# Mutating a minibinder against TsaE

The target is the bacterial tRNA threonylcarbamoyladenosine biosynthesis protein TsaE.

Target sequence: MTEKTVHQIKTASAAETEALGKHIAQKLQGGEVLALFGPMGMGKTAFTRGLAAGLGIEAGISSPTFALVHVYDGGRLPLYHFDMYRVEGWDDLSSTGYFDYLEDGGVLVIEWSENIEAALPPEAVYLTFARGTGDDDRIITIEAPSPEIFDSL

Starting binder: MRRWTPRERRRRKDFREAYYFFNWMSAQMIEKGDVEGALEEIRRVARDGEDKDLARHARRFLERVERGEDPVEALARMAEEYIRFLERKWAQ

Modelled complex:
């Protein structure tokens, strides 16, 4: 029903993946859900560091532990960093506070979105991280409801 | 950046959570074919859920299934009843 624009980006290093995150942060207005898919080690946390940097957040970024969200204030928009790796059911998801943060007006970035796909809003931006041809190469497929996130990519 | 009052945000949260709860359980039962998994999740909501209104409706759902109603049909009924409940709750 909702039509999404698809764009594929190749990166050759963690630094390039961070730069992608920084670029996308400049387009964020608040209330976005960035749903990250893909296996461990494919650059999801590097991307999140880039997002935080692009929002002007100076705190160190690390993936949250089970049932926790990391909340980063101090930049242009609040950033809510979720790691859903250990979410196995509705009660796990509900206990993270996810539905409260959805209404807060900040930006949600959600690692392991595979585990909560049925609870992602239709307007979520999907970012799928995959290995490219070289060891440090990554292919990031971005599906967004609006083409503006792709400007200058 | 806030567009909504605290009351409006709580109302929006209630309806959003309800829609995703029923989508979540429906996807488990129908798309994944895991009726028993969905039932176990609903049992946890009924037993331990922090949302007492949803927990109450989950208990009624489980009673219907225990008496032999088809779980998919019972879920649809629960969804209809719960949305009507939320409409009354927020009607002021």
């Amino acid at each position: 029903m909702t039509e999404k624009t698809v764009h594929q980006i190749k990166t050759a290093s963690a630094a390039e993946t961070e730069a992608l995150g920084k670029h996308i942060a400049q387009k964020l207005q608040g209330g976005e859900v960035l749903a990250l898919f893909g296996p461990m080690g494919m650059g999801k946390t590097a991307f999140t560091r880039g997002l935080a940097a692009g929002l002007g957040i100076e705190a160190g970024i690390s993936s949250p532990t089970f049932a926790l969200v990391h909340v980063y204030d101090g930049g242009r928009l609040p950033l809510y960093h979720f790691d859903m790796y250990r979410v196995e059911g509705w009660d796990d998801l509900s206990s993270t506070g996810y539905f409260d943060y959805l209404e807060d007006g900040g930006v949600l970035v959600i690692e392991w979105s595979e585990n909560i796909e049925a609870a992602l809003p239709p307007e979520a931006v999907y970012l799928t991280f995959a290995r490219g041809t070289g060891d440090d190469d990554r292919i990031i497929t971005i599906e967004a409801p609006s083409p503006e996130i792709f400007d200058s990519l | 950046m806030r567009r909504w009052t605290p009351r409006e945000r709580r109302r929006r949260k209630d309806f959003r959570e309800a829609y995703y709860f029923f989508n979540w359980m429906s996807a488990q039962m129908i798309e994944k074919g895991d009726v028993e998994g969905a039932l176990e999740e609903i049992r946890r909501v009924a037993r331990d859920g922090e949302d007492k209104d949803l927990a109450r409706h989950a208990r009624r759902f489980l009673e219907r299934v225990e008496r032999g109603e088809d779980p998919v049909e019972a879920l649809a009924r629960m969804a209809e009843e719960y949305i009507r409940f939320l409409e009354r709750k927020w009607a002021q």

Every structure and binding effect here comes from computation, not measurement.

## Arg12 to His, Arg44 to Trp and Val45 to Ala

Problem: The binder's Arg12 and Arg44 form salt bridges with the target's Glu103 and Asp91, while its Val45 grazes the target's Trp90. Would mutating them to His, Trp and Ala, respectively, strengthen the grip?

Solution: No, the predicted grip is far weaker, and no reliable bound arrangement emerges. Removing two positive charges that face acidic residues may be responsible, but no single mutation can be blamed.

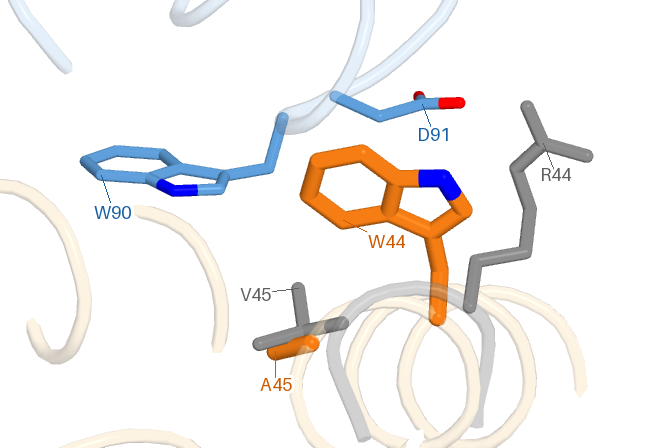
Arg44 to Trp and Val45 to Ala by the target's Trp90 and Asp91, with old side chains gray, new ones orange and target residues blue. In every panel, a dashed line is a polar contact in that particular model; only those that persist from model to model count as bonds in the text.

## Glu41 to Gln

Problem: In the binder's second helix, Glu41 rests against the target's Gly89 and hydrogen-bonds to the Trp90 backbone. Would Gln be a gain or a loss?

Solution: Neither, by prediction. Gln keeps both contacts, which suggests they need no charge. The starting design remains the running best.

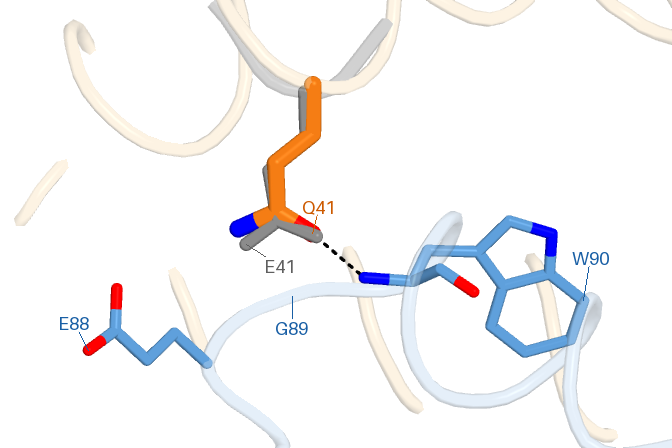
Glu41 to Gln beside the target's Glu88, Gly89 and Trp90.

## Arg16 to Lys

Problem: Arg16, in the binder's first helix, lies against the target's Leu102 and pairs with Glu103. Does Lys reduce affinity?

Solution: No, predicted affinity seems steady. Lys gives up Leu102 but leans on Glu103 and preserves the salt bridge, so either positive side chain appears to serve. The mutation is not kept.

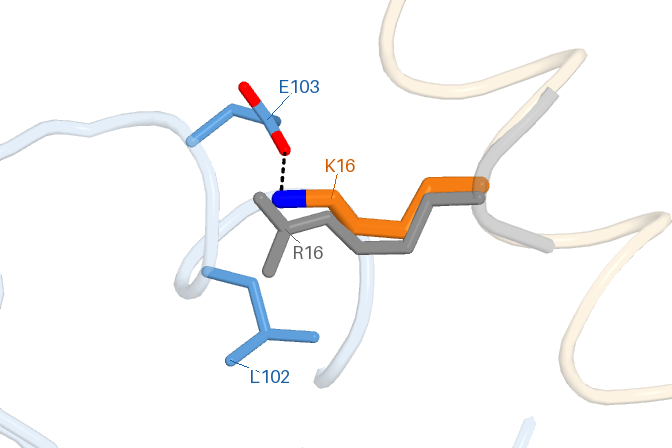
Arg16 to Lys near the target's Leu102 and Glu103.

## Arg9 to Lys

Problem: Earlier in that helix, Arg9 touches the target's Glu103 and forms a salt bridge with Asp104. Is the Lys variant an improvement or a regression?

Solution: A predicted improvement, and the new running best. The contacts don't explain it, since Lys9 only brushes those two residues here. The binder's Glu17 gains a hydrogen bond to the target's Ser94, but it also does so with Arg16 to Lys, to no benefit.

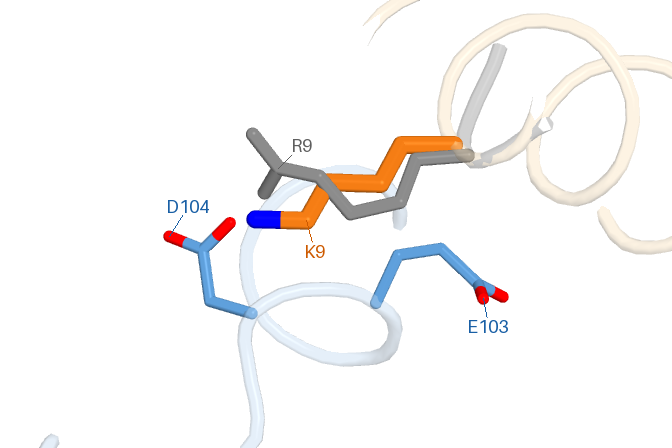
Arg9 to Lys by the target's Glu103 and Asp104.

## Glu17 to Asp

Problem: Besides bonding to Ser94, the binder's Glu17 nestles against the target's Trp90 and Phe99. True or false: the Asp variant binds less tightly than the running best.

Solution: True, it is predicted to bind less tightly. Asp is one carbon shorter, and it loses the hydrogen bond and scarcely reaches either ring. The binder's Lys13 also loses its packing against the target's Phe99 and Asp100. Length probably matters at position 17, and Glu stays.

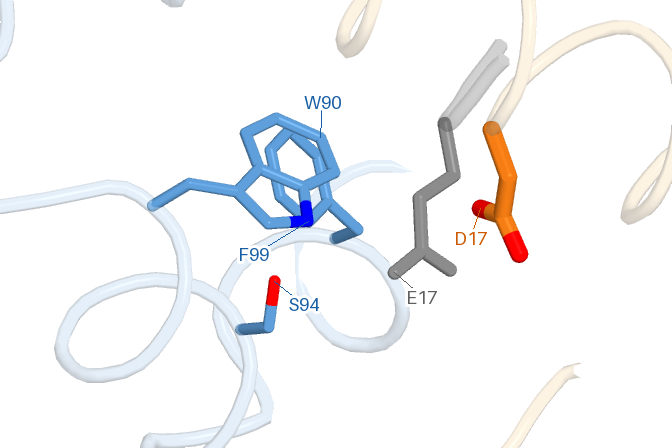
Glu17 to Asp among the target's Trp90, Ser94 and Phe99.

## Trp24 to Arg

Problem: Trp24, in the binder's first helix, sits against the target's Gly89, Trp90, Leu93, Ile116 and Ala119. How would Arg change the interaction?

Solution: It is predicted to weaken it drastically, leaving no credible model of the complex. This patch is largely hydrophobic, and a flexible, charged side chain likely cannot replace a broad aromatic ring there. Trp stays.

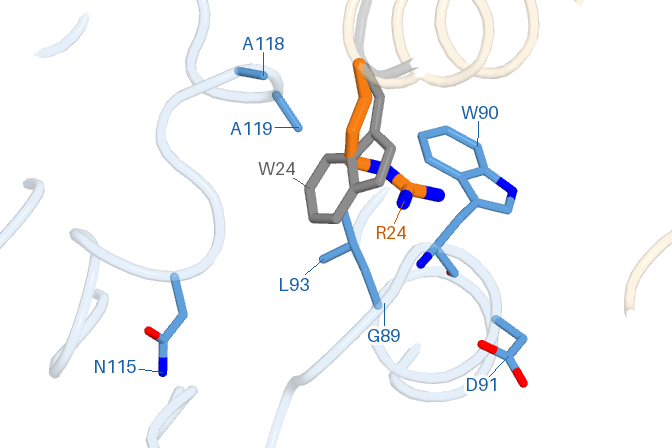
Trp24 to Arg, overlaid on the earlier design's pose, with target residues including Trp90, Leu93 and Ala119.

## Glu41 to Gln, alongside Lys9

Problem: The running best now carries Lys9, and its Glu41 still contacts the target's Gly89 and Trp90 backbone. Would Gln strengthen the grip in this setting?

Solution: No, it weakens the predicted grip and is set aside. Gln again keeps both contacts. The binder's Lys13 slips off the target's Phe99, but that also happens in the earlier, neutral Gln variant, so the contacts leave the difference unexplained.

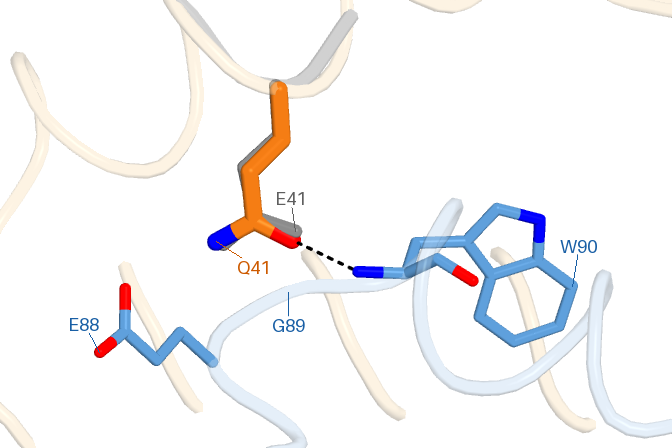
Glu41 to Gln next to the target's Glu88, Gly89 and Trp90.

## Glu17 to Gln, Asn23 to Arg and Glu41 to Gln

Problem: The binder's Glu17 contacts the target's Trp90, Ser94 and Phe99, its Asn23 hydrogen-bonds to the Ala118 backbone, and its Glu41 meets Gly89 and Trp90. Would Gln, Arg and Gln, respectively, be a gain or a loss?

Solution: A predicted gain, and all three carry forward. Gln17 loses the Ser94 bond but, being as long as Glu, still reaches both rings. Arg23 retains the backbone bond and now presses against Ala118, as does the binder's Trp24. Gln41 keeps the old contacts.

Shedding two negative charges and adding a positive one may suit this acidic surface. The credit belongs to the combination, though, since Gln41 alone brings no predicted benefit.

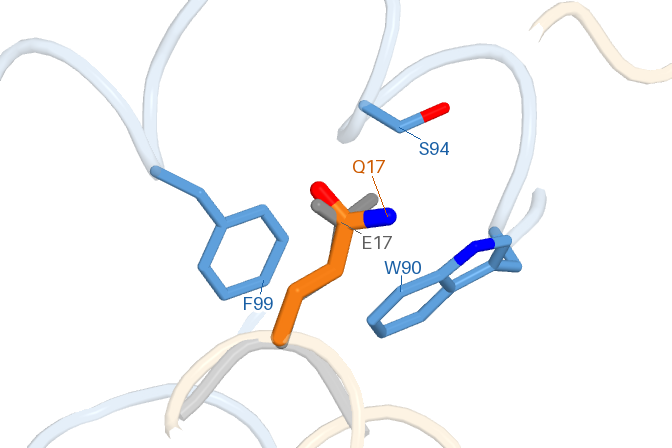
Glu17 to Gln with the target's Trp90, Ser94 and Phe99.

## Tyr82 to Leu

Problem: Tyr82, in the binder's fourth helix, has no lasting contact with the target. Does Leu reduce affinity?

Solution: No, predicted affinity seems to increase, making this the running best. Leu has no lasting contact either, so the interface offers no explanation. It may fit better among the binder's own helices.

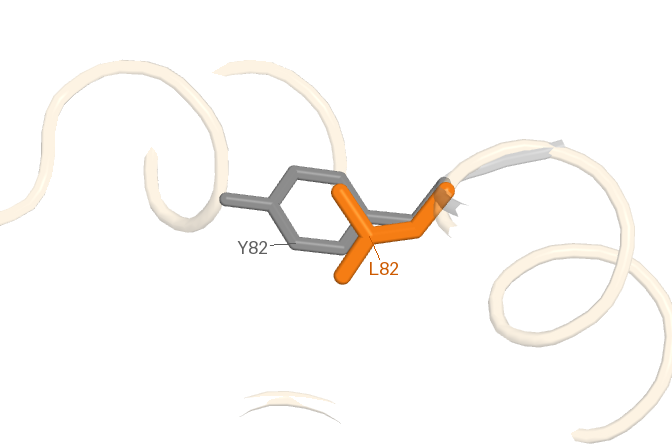
Tyr82 to Leu, with no target residue close enough to draw.

## Trp4 to Tyr, Thr5 to Ser and Met78 to Glu

Problem: The binder's loop residue Trp4 skims the target's Glu103, while its neighbor Thr5 and the fourth helix's Met78 make no steady target contact. Is a variant with Tyr4, Ser5 and Glu78 an improvement or a regression?

Solution: A large predicted regression, so it is dropped. None of the new residues engages the target, yet the binder's Met25 loses contact with the target's Trp90. That suggests an indirect effect, which this variant cannot assign to one mutation.

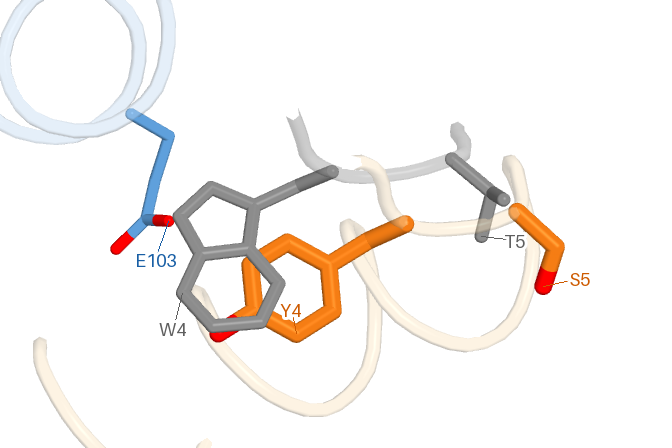
Trp4 to Tyr and Thr5 to Ser, with the target's Glu103.

## Thr5 to Ser

Problem: Thr5 sits in the binder's opening loop without a steady target partner. True or false: the variant with only Ser5 binds less tightly than the running best.

Solution: False; predicted binding is roughly equal. Ser also stays clear of the target, and the missing methyl group seems unimportant. Thr is retained.

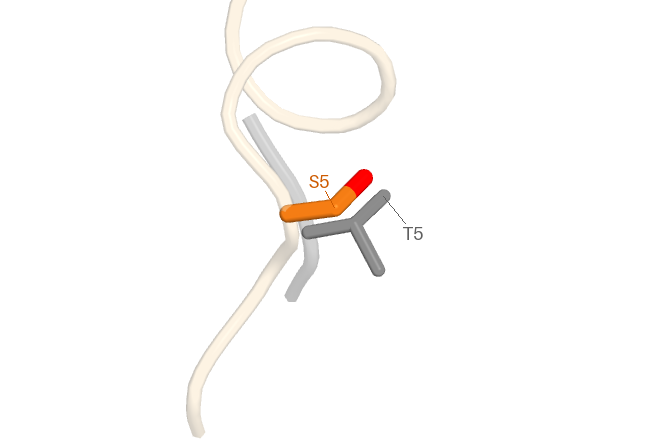
Thr5 to Ser, with no target residue near enough to show.

## Met78 to Glu

Problem: The binder's Met78 also lies outside the interface. How would Glu alone change the interaction?

Solution: It is predicted to weaken it sharply, enough to account for the triple variant's decline. Glu78 makes no steady target contact, but contacts at both ends of the first helix suffer. The binder's Lys9 loses its packing on the target's Glu103 and its salt bridge with Asp104, while its Arg23 loses a hydrogen bond to the target's Leu120 backbone. A charge replacing hydrophobic Met may disturb the fold that positions this helix. Met stays.

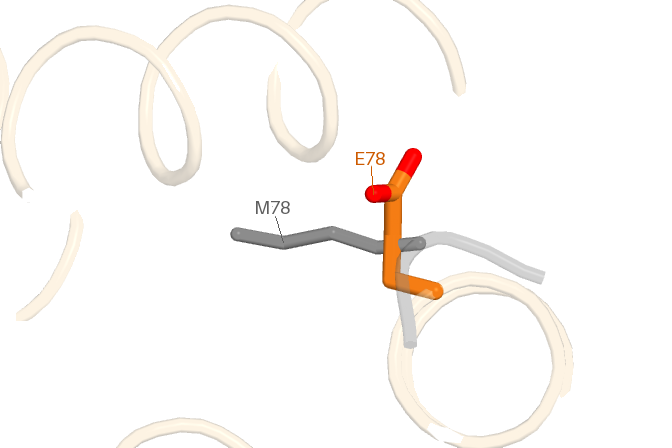
Met78 to Glu, with the old binder overlaid on the new pose and no target residue nearby.

## Trp4 to Tyr

Problem: The binder's Trp4 has only a glancing contact with the target's Glu103. Would Tyr alone strengthen the grip?

Solution: No, predicted binding stays roughly where it was. Tyr lets go of Glu103, so that contact apparently contributes little. The running best is unchanged.

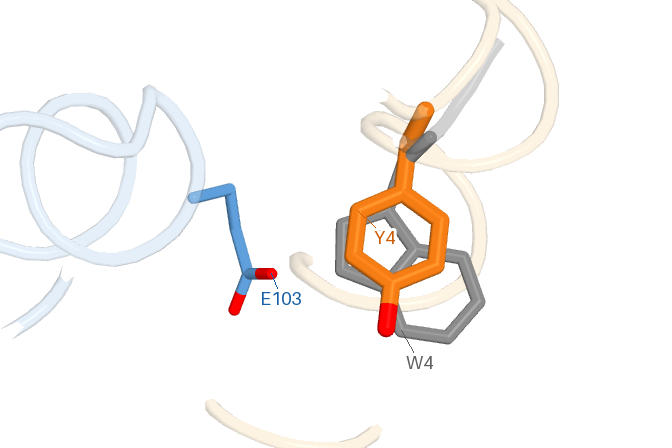
Trp4 to Tyr near the target's Glu103.

## Phe61 to Tyr

Problem: Phe61, in the binder's third helix, makes no steady contact with the target. Would Tyr be a gain or a loss?

Solution: A large predicted loss, and Phe stays. Tyr doesn't engage the target either, yet the binder's Lys9 parts from the target's Glu103 and Asp104, and its Trp24 from Ala118. The added hydroxyl may fit poorly inside the binder and shift its helices.

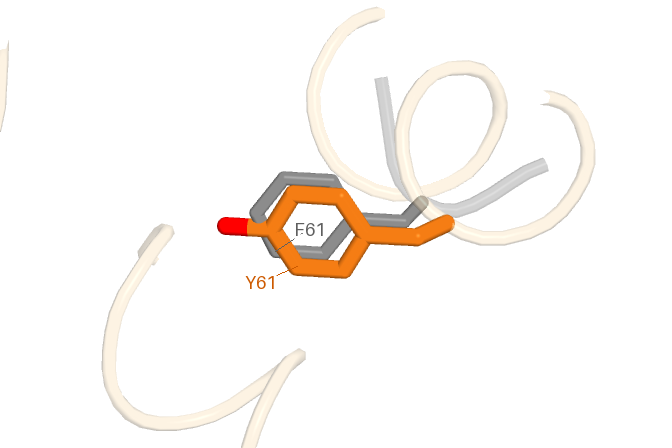
Phe61 to Tyr, with the old binder superimposed on the new pose and no target residue in range.

## Lys9 to Tyr

Problem: In the running best, Lys9 rests on the target's Glu103 and forms a salt bridge with Asp104. Does Tyr reduce affinity?

Solution: Yes, predicted affinity seems to decrease, so Lys stays. Tyr finds no steady partner, and the binder's Arg12 loses its salt bridge with Glu103. A new one between the binder's Arg10 and the target's Glu123 evidently does not compensate. This acidic spot probably prefers a positive charge, as Arg and Lys both supply.

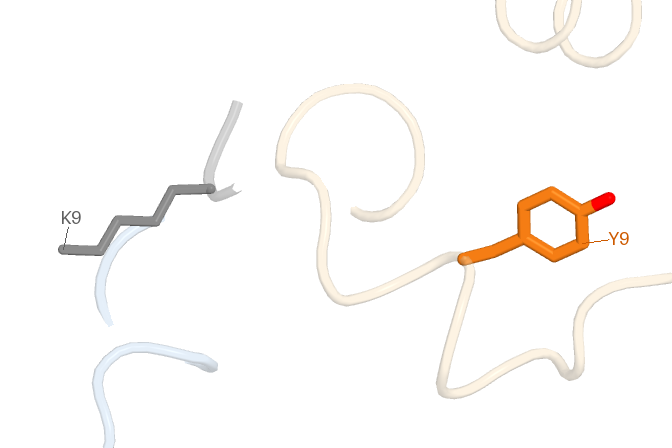
Lys9 to Tyr, with the old binder overlaid on the new pose and no target residue close enough to draw.

## What TsaE wants from a binder

The best design overall combines Arg9 to Lys, Glu17 to Gln, Asn23 to Arg, Glu41 to Gln and Tyr82 to Leu. It is predicted to bind far better than the start, with a confidently modelled interface.

Final binder: MRRWTPREKRRRKDFRQAYYFFRWMSAQMIEKGDVEGALEQIRRVARDGEDKDLARHARRFLERVERGEDPVEALARMAEELIRFLERKWAQ

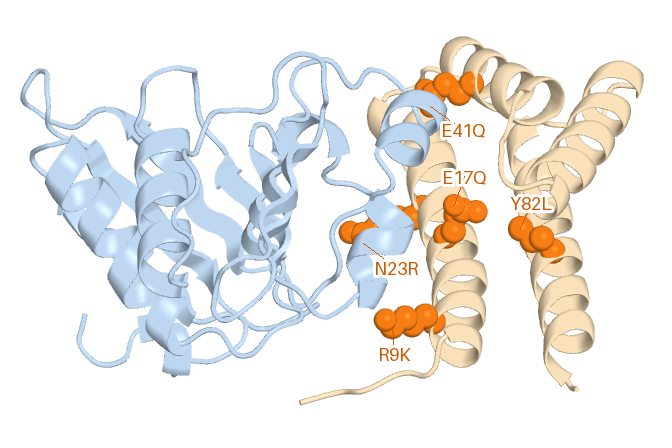
The final complex, with the target pale blue, the binder pale orange and side chains that differ from the start as orange spheres.

The predictions favor a first helix that covers the target's hydrophobic patch around Trp90 with large nonpolar side chains. The binder's Trp24 is central, joined by Tyr20, Phe21 and Met25, though those three go unmutated. Position 17 appears to need the length of Gln or Glu to reach the target's Trp90 and Phe99.

Beside that patch, they favor positive charges at binder positions 9, 12, 13 and 16, facing the target's Asp100, Glu103 and Asp104. Lys is preferred at 9, while Lys and Arg both suit 16. The binder's Arg44 pairs with the target's Asp91, and its Arg23 and Gln41, favored as a set with Gln17, bond to the target's backbone.

The models discourage Arg at 24, Asp at 17, Tyr at 9, and changing 12, 44 and 45 together to His, Trp and Ala. Away from the interface, they tolerate conservative swaps at 4 and 5 but favor nonpolar Phe61, Met78 and Leu82. Even without touching the target, Tyr61 and Glu78 are each predicted to cost a great deal.